The target is a DUF6950 domain-containing protein: MTQPSELSRAEQLQAFIMAVEGKPVEWGRDDCTAWAADWVTEITGKEVPRLGSYSTLDEAHTIIDEAGGLDVLWSMALAPLSIYETPFEPQLGDVGIVNTSRLGHVGVIFAQDGVALWRSFQGTALIRPRARDIVKVWALPA

The starting binder is a nanobody: QVQLVESGGGLVQVGGSLRLSCVVSGSNLGLYIVGWYRQAPGKRREMVADIFSDGSADYAGSVKGRFTISRDNAKKTSYLQMNNVKPEDTGVYYCRLGNVYDYWGQGTQVTVSS

The predicted pose of the binder on its target:
Amino acid sequence: MTQPSELSRAEQLQAFIMAVEGKPVEWGRDDCTAWAADWVTEITGKEVPRLGSYSTLDEAHTIIDEAGGLDVLWSMALAPLSIYETPFEPQLGDVGIVNTSRLGHVGVIFAQDGVALWRSFQGTALIRPRARDIVKVWALPA
Amino acid sequence: QVQLVESGGGLVQVGGSLRLSCVVSGSNLGLYIVGWYRQAPGKRREMVADIFSDGSADYAGSVKGRFTISRDNAKKTSYLQMNNVKPEDTGVYYCRLGNVYDYWGQGTQVTVSS
């Protein structure tokens, strides 16, 4: 029997997504990378290192470019937390990097049915990326 | 709670047009992929179209070029414009919102007559 205070990963993710309904993005606080990091912390209890100080998309891109790419930054941040890349299809709650036509690589949280979500200029964006556009997936521990 | 109400179904002649609407209450559309599915007699429910937050859309091959999905976020409404309908388009059409969970309307009947 599930206790009222214990939530499945789906229930936790739904609550996490709904908490930002109608909210504009705050760069450096809940943008695509920071939002995904907050989700990892929510599920694992582990503190995820941040990109550093930034308040605009351009500043974030500079940090990412200097590091050699978003995938490099995420690998560096997640591997010490024992959160590893997976070659398998994303599962609900996994995080990853998707290539988009307008923004290039973005950090996402995966939901059901291949849906990927991220925070950007218009708040929260959702797509179902094609397999070729999924750059990397990290599986969250059970 | 999120609720979906479809409308606009009915009888349409082969080659004709029909527009379906789905009004959503209990949430904004921006948190979901918005879709239309259908179930023909004797068949499984199948995807017809999905529209994403960036305005791009996917269509089933059997309707591509004839149907157009759109949404009006301000009105919390999804539309399926059905043009040049064929007998095989007959079925119950369901509006869908999806992210972590799926939400479905109760459906609207579309019948294509010759």
């Amino acid at each position: 029997m599930t206790q009222p205070s214990e939530l499945s990963r789906a229930e936790q993710l739904q609550a996490f997504i709904m908490a930002v309904e109608g909210k504009p993005v705050e760069w450096g606080r809940d943008d695509c990378t920071a939002w995904a990091a907050d989700w990892v912390t929510e599920i694992t209890g582990k503190e995820v290192p941040r990109l550093g100080s930034y308040s605009t998309l351009d500043e974030a891109h500079t940090i990412i470019d200097e590091a050699g790419g978003l995938d490099v930054l995420w690998s560096m941040a997640l591997a010490p937390l024992s959160i590893y890349e997976t070659p398998f299809e994303p599962q609900l709650g996994d995080v990853g990097i998707v290539n988009t036509s307008r923004l290039g690589h973005v950090g996402v949280i995966f939901a059901q049915d291949g849906v990927a979500l991220w925070r950007s200029f218009q708040g929260t964006a959702l797509i179902r990326p094609r397999a070729r556009d999924i750059v990397k997936v990290w599986a969250l521990p059970a | 709670q999120v609720q979906l109400v479809e409308s606009g179904g009915g009888l349409v002649q082969v080659g004709g047009s029909l527009r379906l609407s789905c009004v959503v209450s209990g949430s904004n559309l921006g948190l979901y992929i918005v879709g239309w599915y259908r179930q023909a007699p004797g068949k499984r429910r199948e995807m017809v179209a999905d529209i994403f937050s960036d305005g791009s859309a996917d269509y089933a091959g059997s309707v591509k070029g004839r149907f157009t999905i759109s949404r009006d976020n301000a009105k919390k409404t999804s539309y399926l414009q059905m043009n040049n309908v064929k007998p095989e388009d007959t079925g119950v059409y369901y509006c869908r919102l999806g992210n972590v969970y799926d939400y479905w309307g109760q459906g609207t009947q579309v019948t294509v007559s010759s």

The site combines a helical face of the target (Ala10, Leu13, Gln14, Met18), strands carrying Gln112, Val115 and Thr124 through Ile127, and charged loop residues, including Glu21, Asp113 and Arg128. All three of the nanobody's binding loops, CDR1 to CDR3, reach it. Numbering is sequential along each chain and follows no antibody scheme. All structures and binding outcomes here are computed predictions, not measurements.

## Mutant 1: Gly30→Arg and Gly98→Asn

Binder Gly30 in CDR1 only grazes target Thr124 and Leu126, and Gly98 in CDR3 grazes target Gln112. Relative to the starting design, would Gly30→Arg with Gly98→Asn be expected to raise or lower binding?

Raise it, most likely, and this mutant becomes the current lead. Arg30 forms a salt bridge with target Glu21, and Asn98 hydrogen-bonds to target Arg128. Either new polar contact could account for the gain.

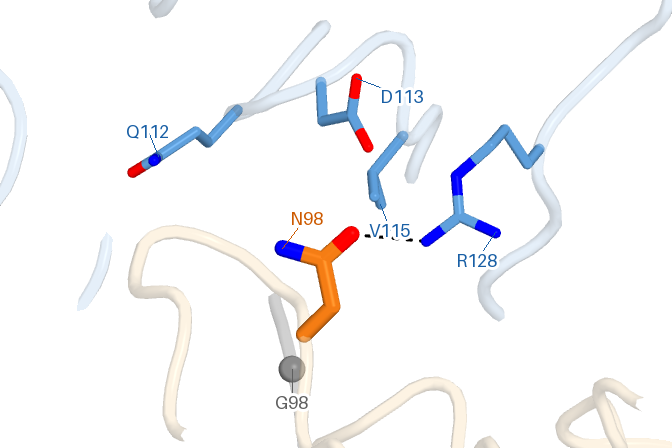
Gly98→Asn, with the old residue gray, the new one orange, and target Gln112, Asp113, Val115 and Arg128 blue. Here and below, any dashes link polar atoms that lie close in one sampled model; the description keeps to bonds found in a majority of the models.

## Mutant 2: Ser53→Lys

Binder Ser53 in CDR2 rests against target Ala125 and hydrogen-bonds to the Leu126 backbone. Could Ser53→Lys weaken the interaction?

Yes, it is predicted to, so serine stays. Lysine reaches target Glu21 and Thr124 but gives up that bond to Leu126. A short side chain bonded to the strand may be worth more than a flexible salt bridge.

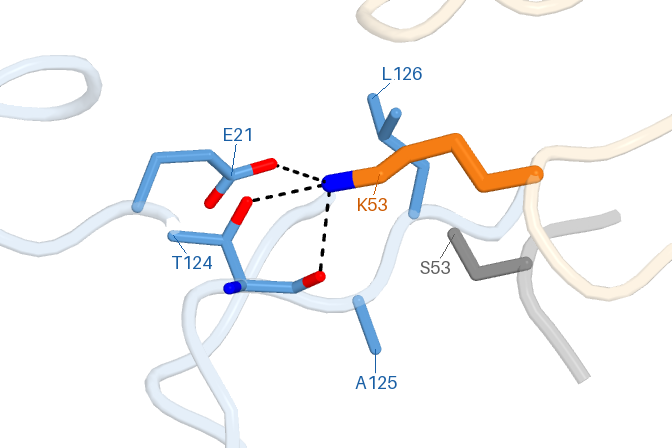
Ser53→Lys with target Glu21, Thr124, Ala125 and Leu126.

## Mutant 3: Leu31→Lys

Binder Leu31 in CDR1 lies against target Met18 and Glu21. True or false: the Leu31→Lys mutant should bind less tightly than the current lead.

True, predicted binding falls sharply, and no reliable complex emerges. Even with Glu21 nearby, a charge seems a poor substitute for hydrophobic contact with methionine.

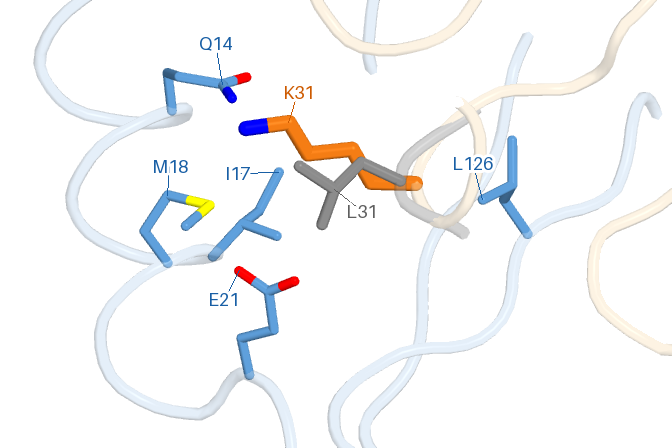
Leu31→Lys with target Ile17, Met18 and Glu21.

## Mutant 4: Ile33→Thr and Tyr101→Gly

Binder Ile33 in CDR1 nestles among target Val115, Leu126, Ile127 and Arg128, while Tyr101 in CDR3 leans on target Gln14. Would Ile33→Thr with Tyr101→Gly be expected to raise or lower binding?

Lower it, most likely, and by a lot: the binder can no longer be placed with confidence. Both mutations remove nonpolar surface, a plausible cause, though their effects cannot be separated.

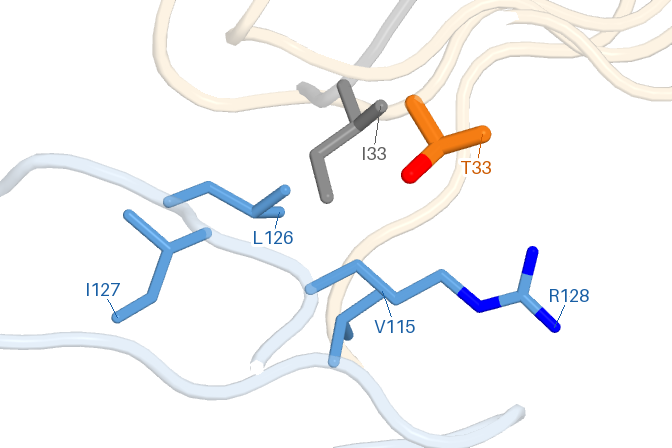
Ile33→Thr with target Val115, Leu126, Ile127 and Arg128.

## Mutant 5: Asn28→Lys

Binder Asn28 in CDR1 now only brushes target Glu21. Could Asn28→Lys weaken the interaction?

Unlikely; it is predicted to strengthen it, and Lys28 joins the current lead. The lysine forms a salt bridge with Glu21, which probably explains the gain: it has both the reach and the positive charge that asparagine lacks.

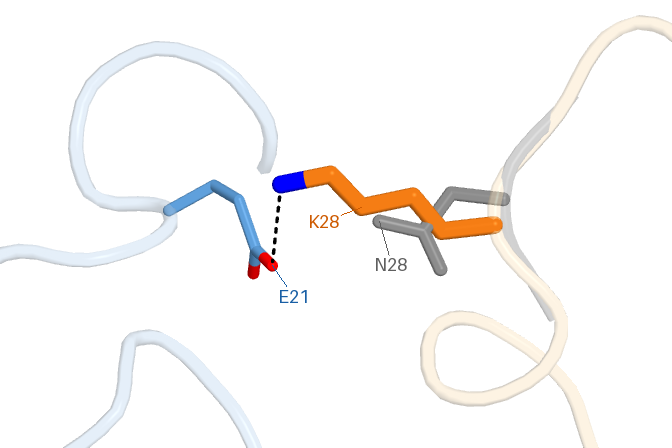
Asn28→Lys with target Glu21.

## Mutant 6: Tyr32→Val and Tyr101→Arg

Binder Tyr32 in CDR1 skims target Leu126, and Tyr101 rests on target Gln14. True or false: Tyr32→Val with Tyr101→Arg should loosen binding.

True, predicted binding is far weaker, with no dependable bound arrangement. Losing either aromatic ring might disturb packing or loop shape, and the pair does not reveal which matters.

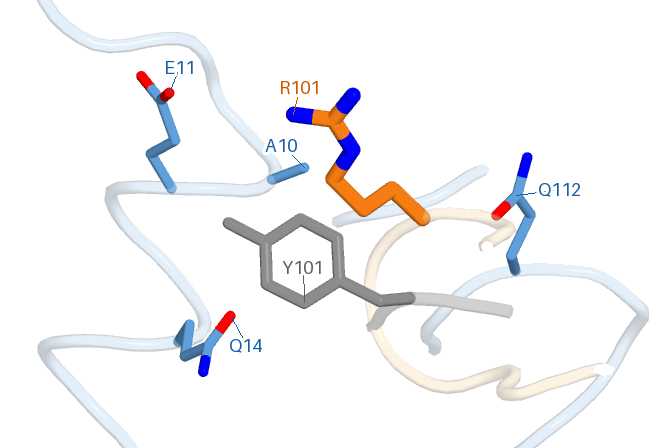
Tyr101→Arg with target Ala10, Glu11, Gln14 and Gln112.

## Mutant 7: Asp102→Thr

Binder Asp102 in CDR3 makes only glancing contact with target Gln112. Relative to the current lead, would Asp102→Thr be expected to raise or lower binding?

Lower it, most likely. Threonine finds no lasting partner, and the backbone hydrogen bond between binder Asn99 and target Gln112 disappears. The branched side chain may act indirectly, by shifting CDR3.

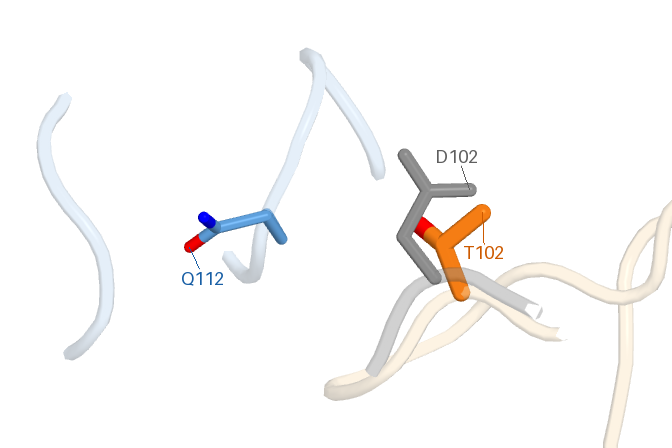
Asp102→Thr with target Gln112.

## Mutant 8: Val100→Ser

Binder Val100 in CDR3 sits against Ala10 and Leu13 on the target's helical face. Could Val100→Ser weaken the interaction?

Yes, the predicted loss is large. Serine still touches both residues and even adds hydrogen bonds to target Gln14 and the Ala10 backbone. These apparently cannot repay the cost of stripping water from a hydroxyl and losing valine's hydrophobic surface.

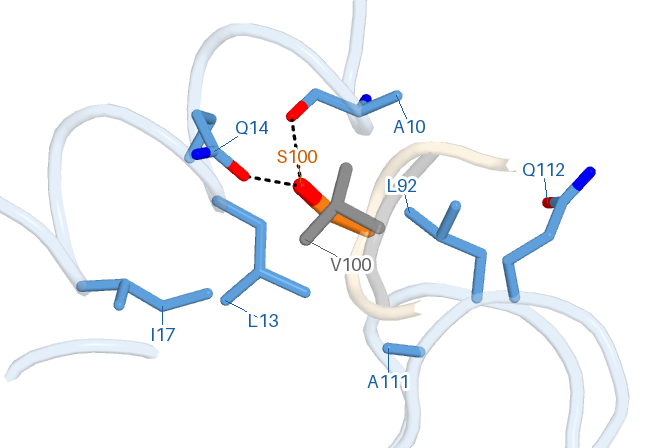
Val100→Ser with target Ala10, Leu13, Gln14 and their neighbours.

## Mutant 9: Ile33→Arg and Asn98→Arg

Binder Ile33 contacts the target patch around Val115 and Leu126, and Asn98 hydrogen-bonds to target Arg128. True or false: the mutant with Ile33→Arg and Asn98→Arg should bind less tightly than the current lead.

True, far less tightly in the prediction, which yields no trustworthy complex. Either arginine could crowd the interface or repel target Arg128.

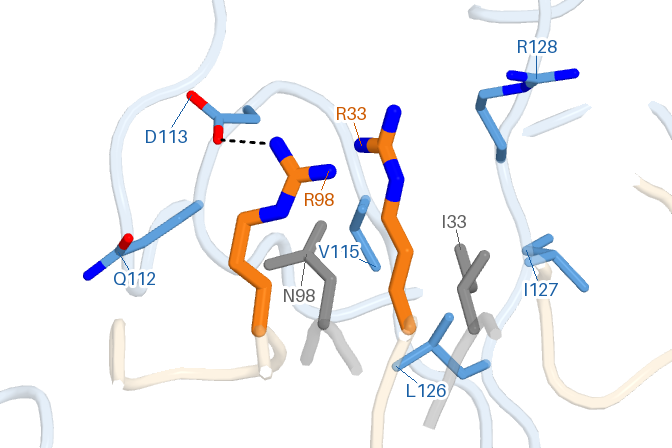
Ile33→Arg and Asn98→Arg with target Asp113, Val115, Leu126 and Arg128.

## Mutant 10: Tyr32→His

Binder Tyr32 has only marginal contact with target Leu126. Would Tyr32→His be expected to raise or lower binding?

Raise it, most likely, and His32 enters the current lead. Histidine touches Leu126 just as lightly, so its own contacts do not explain the gain. Elsewhere, binder Asn99 now meets target Leu126 and binder Tyr101 meets target Ala10, suggesting that the loops settle differently.

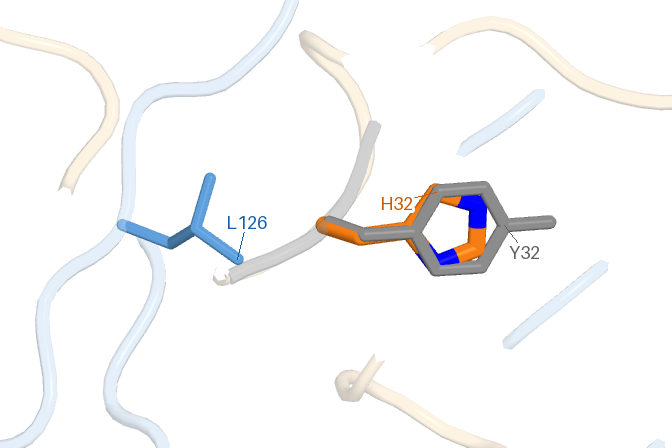
Tyr32→His with target Leu126.

## Mutant 11: Asn98→Tyr

Binder Asn98 holds a hydrogen bond to target Arg128. Could Asn98→Tyr weaken the interaction?

Unlikely; predicted binding stays similar, and the current lead keeps asparagine. Tyrosine also hydrogen-bonds to Arg128 and lays its ring against target Asp113, Val115 and Arg128. The shared hydrogen bond may matter more than the extra packing.

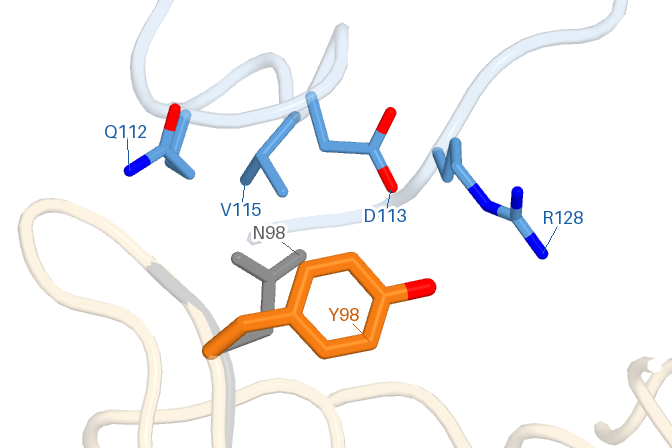
Asn98→Tyr with target Gln112, Asp113, Val115 and Arg128.

## Mutant 12: Leu31→Tyr

Binder Leu31 presses against target Met18 and Glu21. True or false: the Leu31→Tyr mutant should bind less tightly than the current lead.

True, modelled binding drops steeply, and the binder finds no convincing placement. Taken with the lysine result, this suggests a spot that needs a nonpolar side chain of about leucine's size.

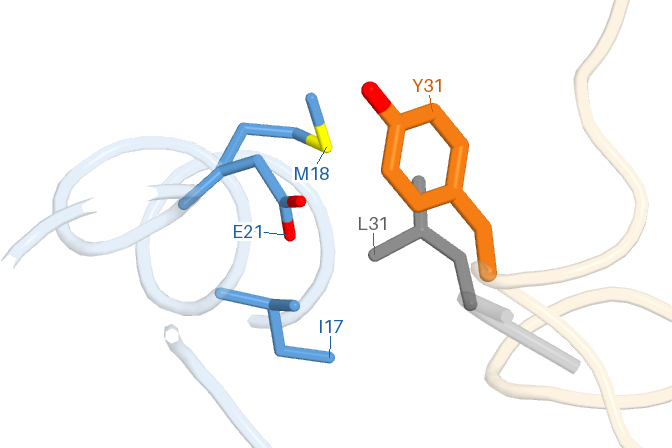
Leu31→Tyr with target Ile17, Met18 and Glu21.

## Mutant 13: Ile33→Val and Asp50→Glu

Binder Ile33 touches target Val115 and Leu126 through Arg128, while Asp50 in CDR2 forms a salt bridge with that arginine. Would Ile33→Val with Asp50→Glu be expected to raise or lower binding?

Raise it, most likely, and both mutations are carried forward. Valine keeps the contacts except with Ile127, and glutamate keeps the salt bridge while also lying against Arg128. The smaller hydrophobic residue may make room for the longer acid, but neither can be credited alone.

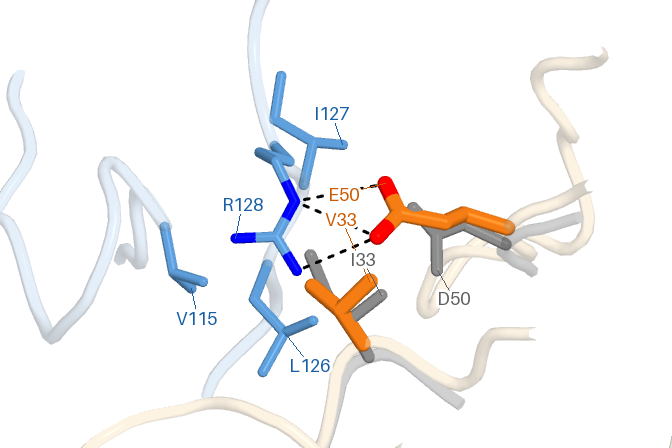
Ile33→Val and Asp50→Glu with target Val115, Leu126, Ile127 and Arg128.

## Mutant 14: Phe52→Ile

Binder Phe52 in CDR2 covers target Ile127 and Arg128. Could Phe52→Ile weaken the interaction?

Yes, it is predicted to weaken it greatly. Isoleucine touches target Leu126 and Ile127 but leaves Arg128, and binder Ser53 loses its backbone-to-backbone hydrogen bond with Leu126. The flat ring probably supports the arginine and keeps CDR2 aligned with the strand.

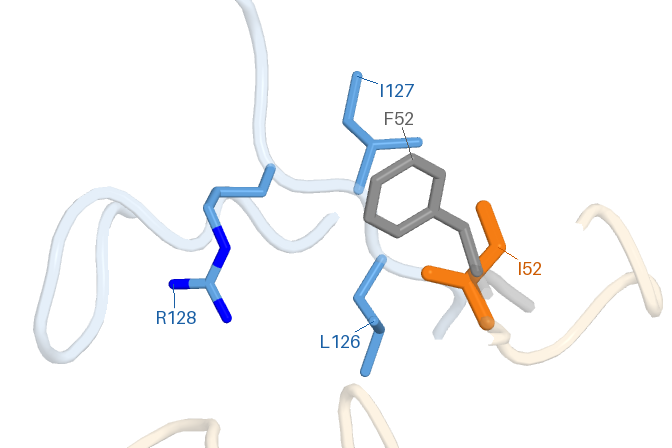
Phe52→Ile with target Leu126, Ile127 and Arg128.

## Mutant 15: Tyr101→Leu

Binder Tyr101 lies across target Ala10 and Gln14. True or false: the Tyr101→Leu mutant should bind less tightly than the current lead.

True, and the predicted loss is large. Leucine scarcely reaches target Ala10 and Gln112, so hydrophobicity without the broad ring seems insufficient. Losing tyrosine may also have contributed to the poor results with glycine and arginine here.

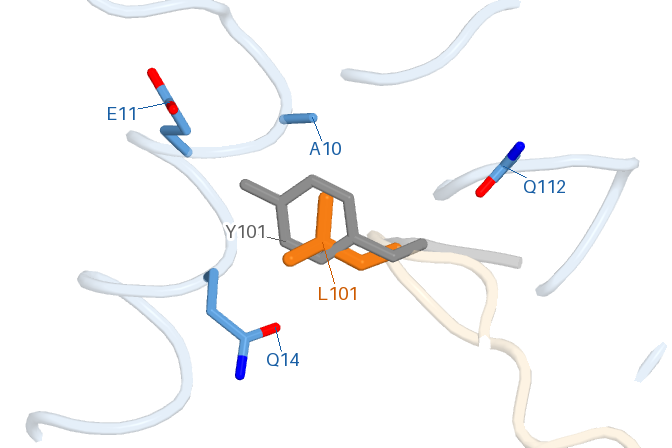
Tyr101→Leu with target Ala10, Glu11, Gln14 and Gln112.

## Mutant 16: Asn99→Ser

Binder Asn99 in CDR3 touches target Leu126 and shares a backbone hydrogen bond with target Gln112. Would Asn99→Ser be expected to raise or lower binding?

Neither; it would likely leave binding unchanged, and asparagine stays. Serine loses the Leu126 contact but keeps the backbone bond, which may be this position's main contribution.

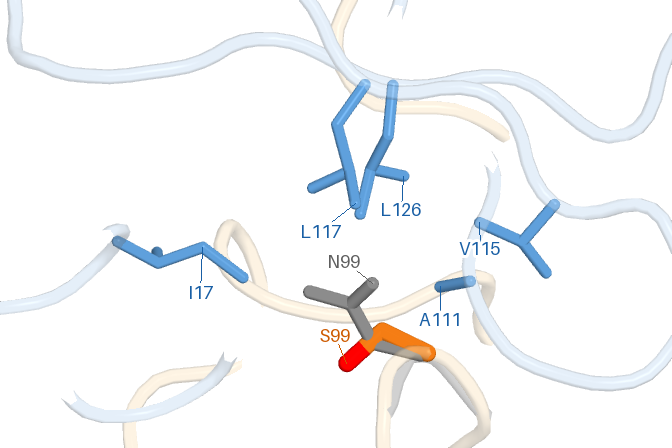
Asn99→Ser with target Ile17, Ala111, Val115, Leu117 and Leu126.

## Mutant 17: Asp102→Asn

Binder Asp102 now rests against target Gln112. Could Asp102→Asn weaken the interaction?

Unlikely; it is predicted to stay similar, and the current lead stands. Asparagine only brushes Gln112. Since it resembles aspartate in shape and threonine does not, shape may matter more here than charge.

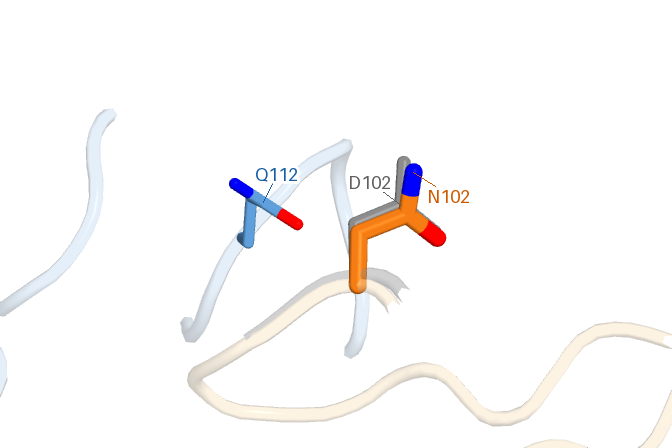
Asp102→Asn with target Gln112.

## The final design

The best design is mutant 13, predicted to bind far better than the start. It carries Asn28→Lys, Gly30→Arg, Tyr32→His, Ile33→Val, Asp50→Glu and Gly98→Asn.

Its sequence is: QVQLVESGGGLVQVGGSLRLSCVVSGSKLRLHVVGWYRQAPGKRREMVAEIFSDGSADYAGSVKGRFTISRDNAKKTSYLQMNNVKPEDTGVYYCRLNNVYDYWGQGTQVTVSS

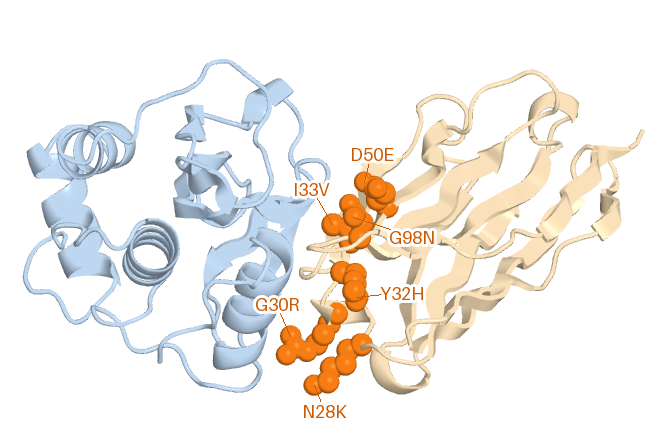
The final complex, with the target pale blue, the binder pale orange, and side chains that differ from the start as orange spheres.

## What this target wants

The predictions favor well-fitted packing at four binder positions: leucine at 31 against target Met18, phenylalanine at 52 over target Ile127 and Arg128, and valine at 100 and tyrosine at 101 on the helical face. Valine or isoleucine at 33 suits the target's Val115 patch.

Around these, they favor matched charges and hydrogen bonds: positive side chains at binder 28 and 30 for target Glu21, and an acid at 50 and a hydrogen-bonding residue at 98 for target Arg128. Serine at binder 53 and the backbone at 99 pair with the target strands. Histidine at 32 and aspartate or asparagine at 102 are favored despite little direct contact.

The predictions disfavor charge or extra bulk at binder 31, a long side chain at 53, a small polar one at 100, threonine at 102, and loss of the rings at 52 or 101. Arginines at 33 and 98 together also fare badly. A new hydrogen bond or salt bridge is a poor trade here when it costs hydrophobic packing or an existing bond to the target backbone.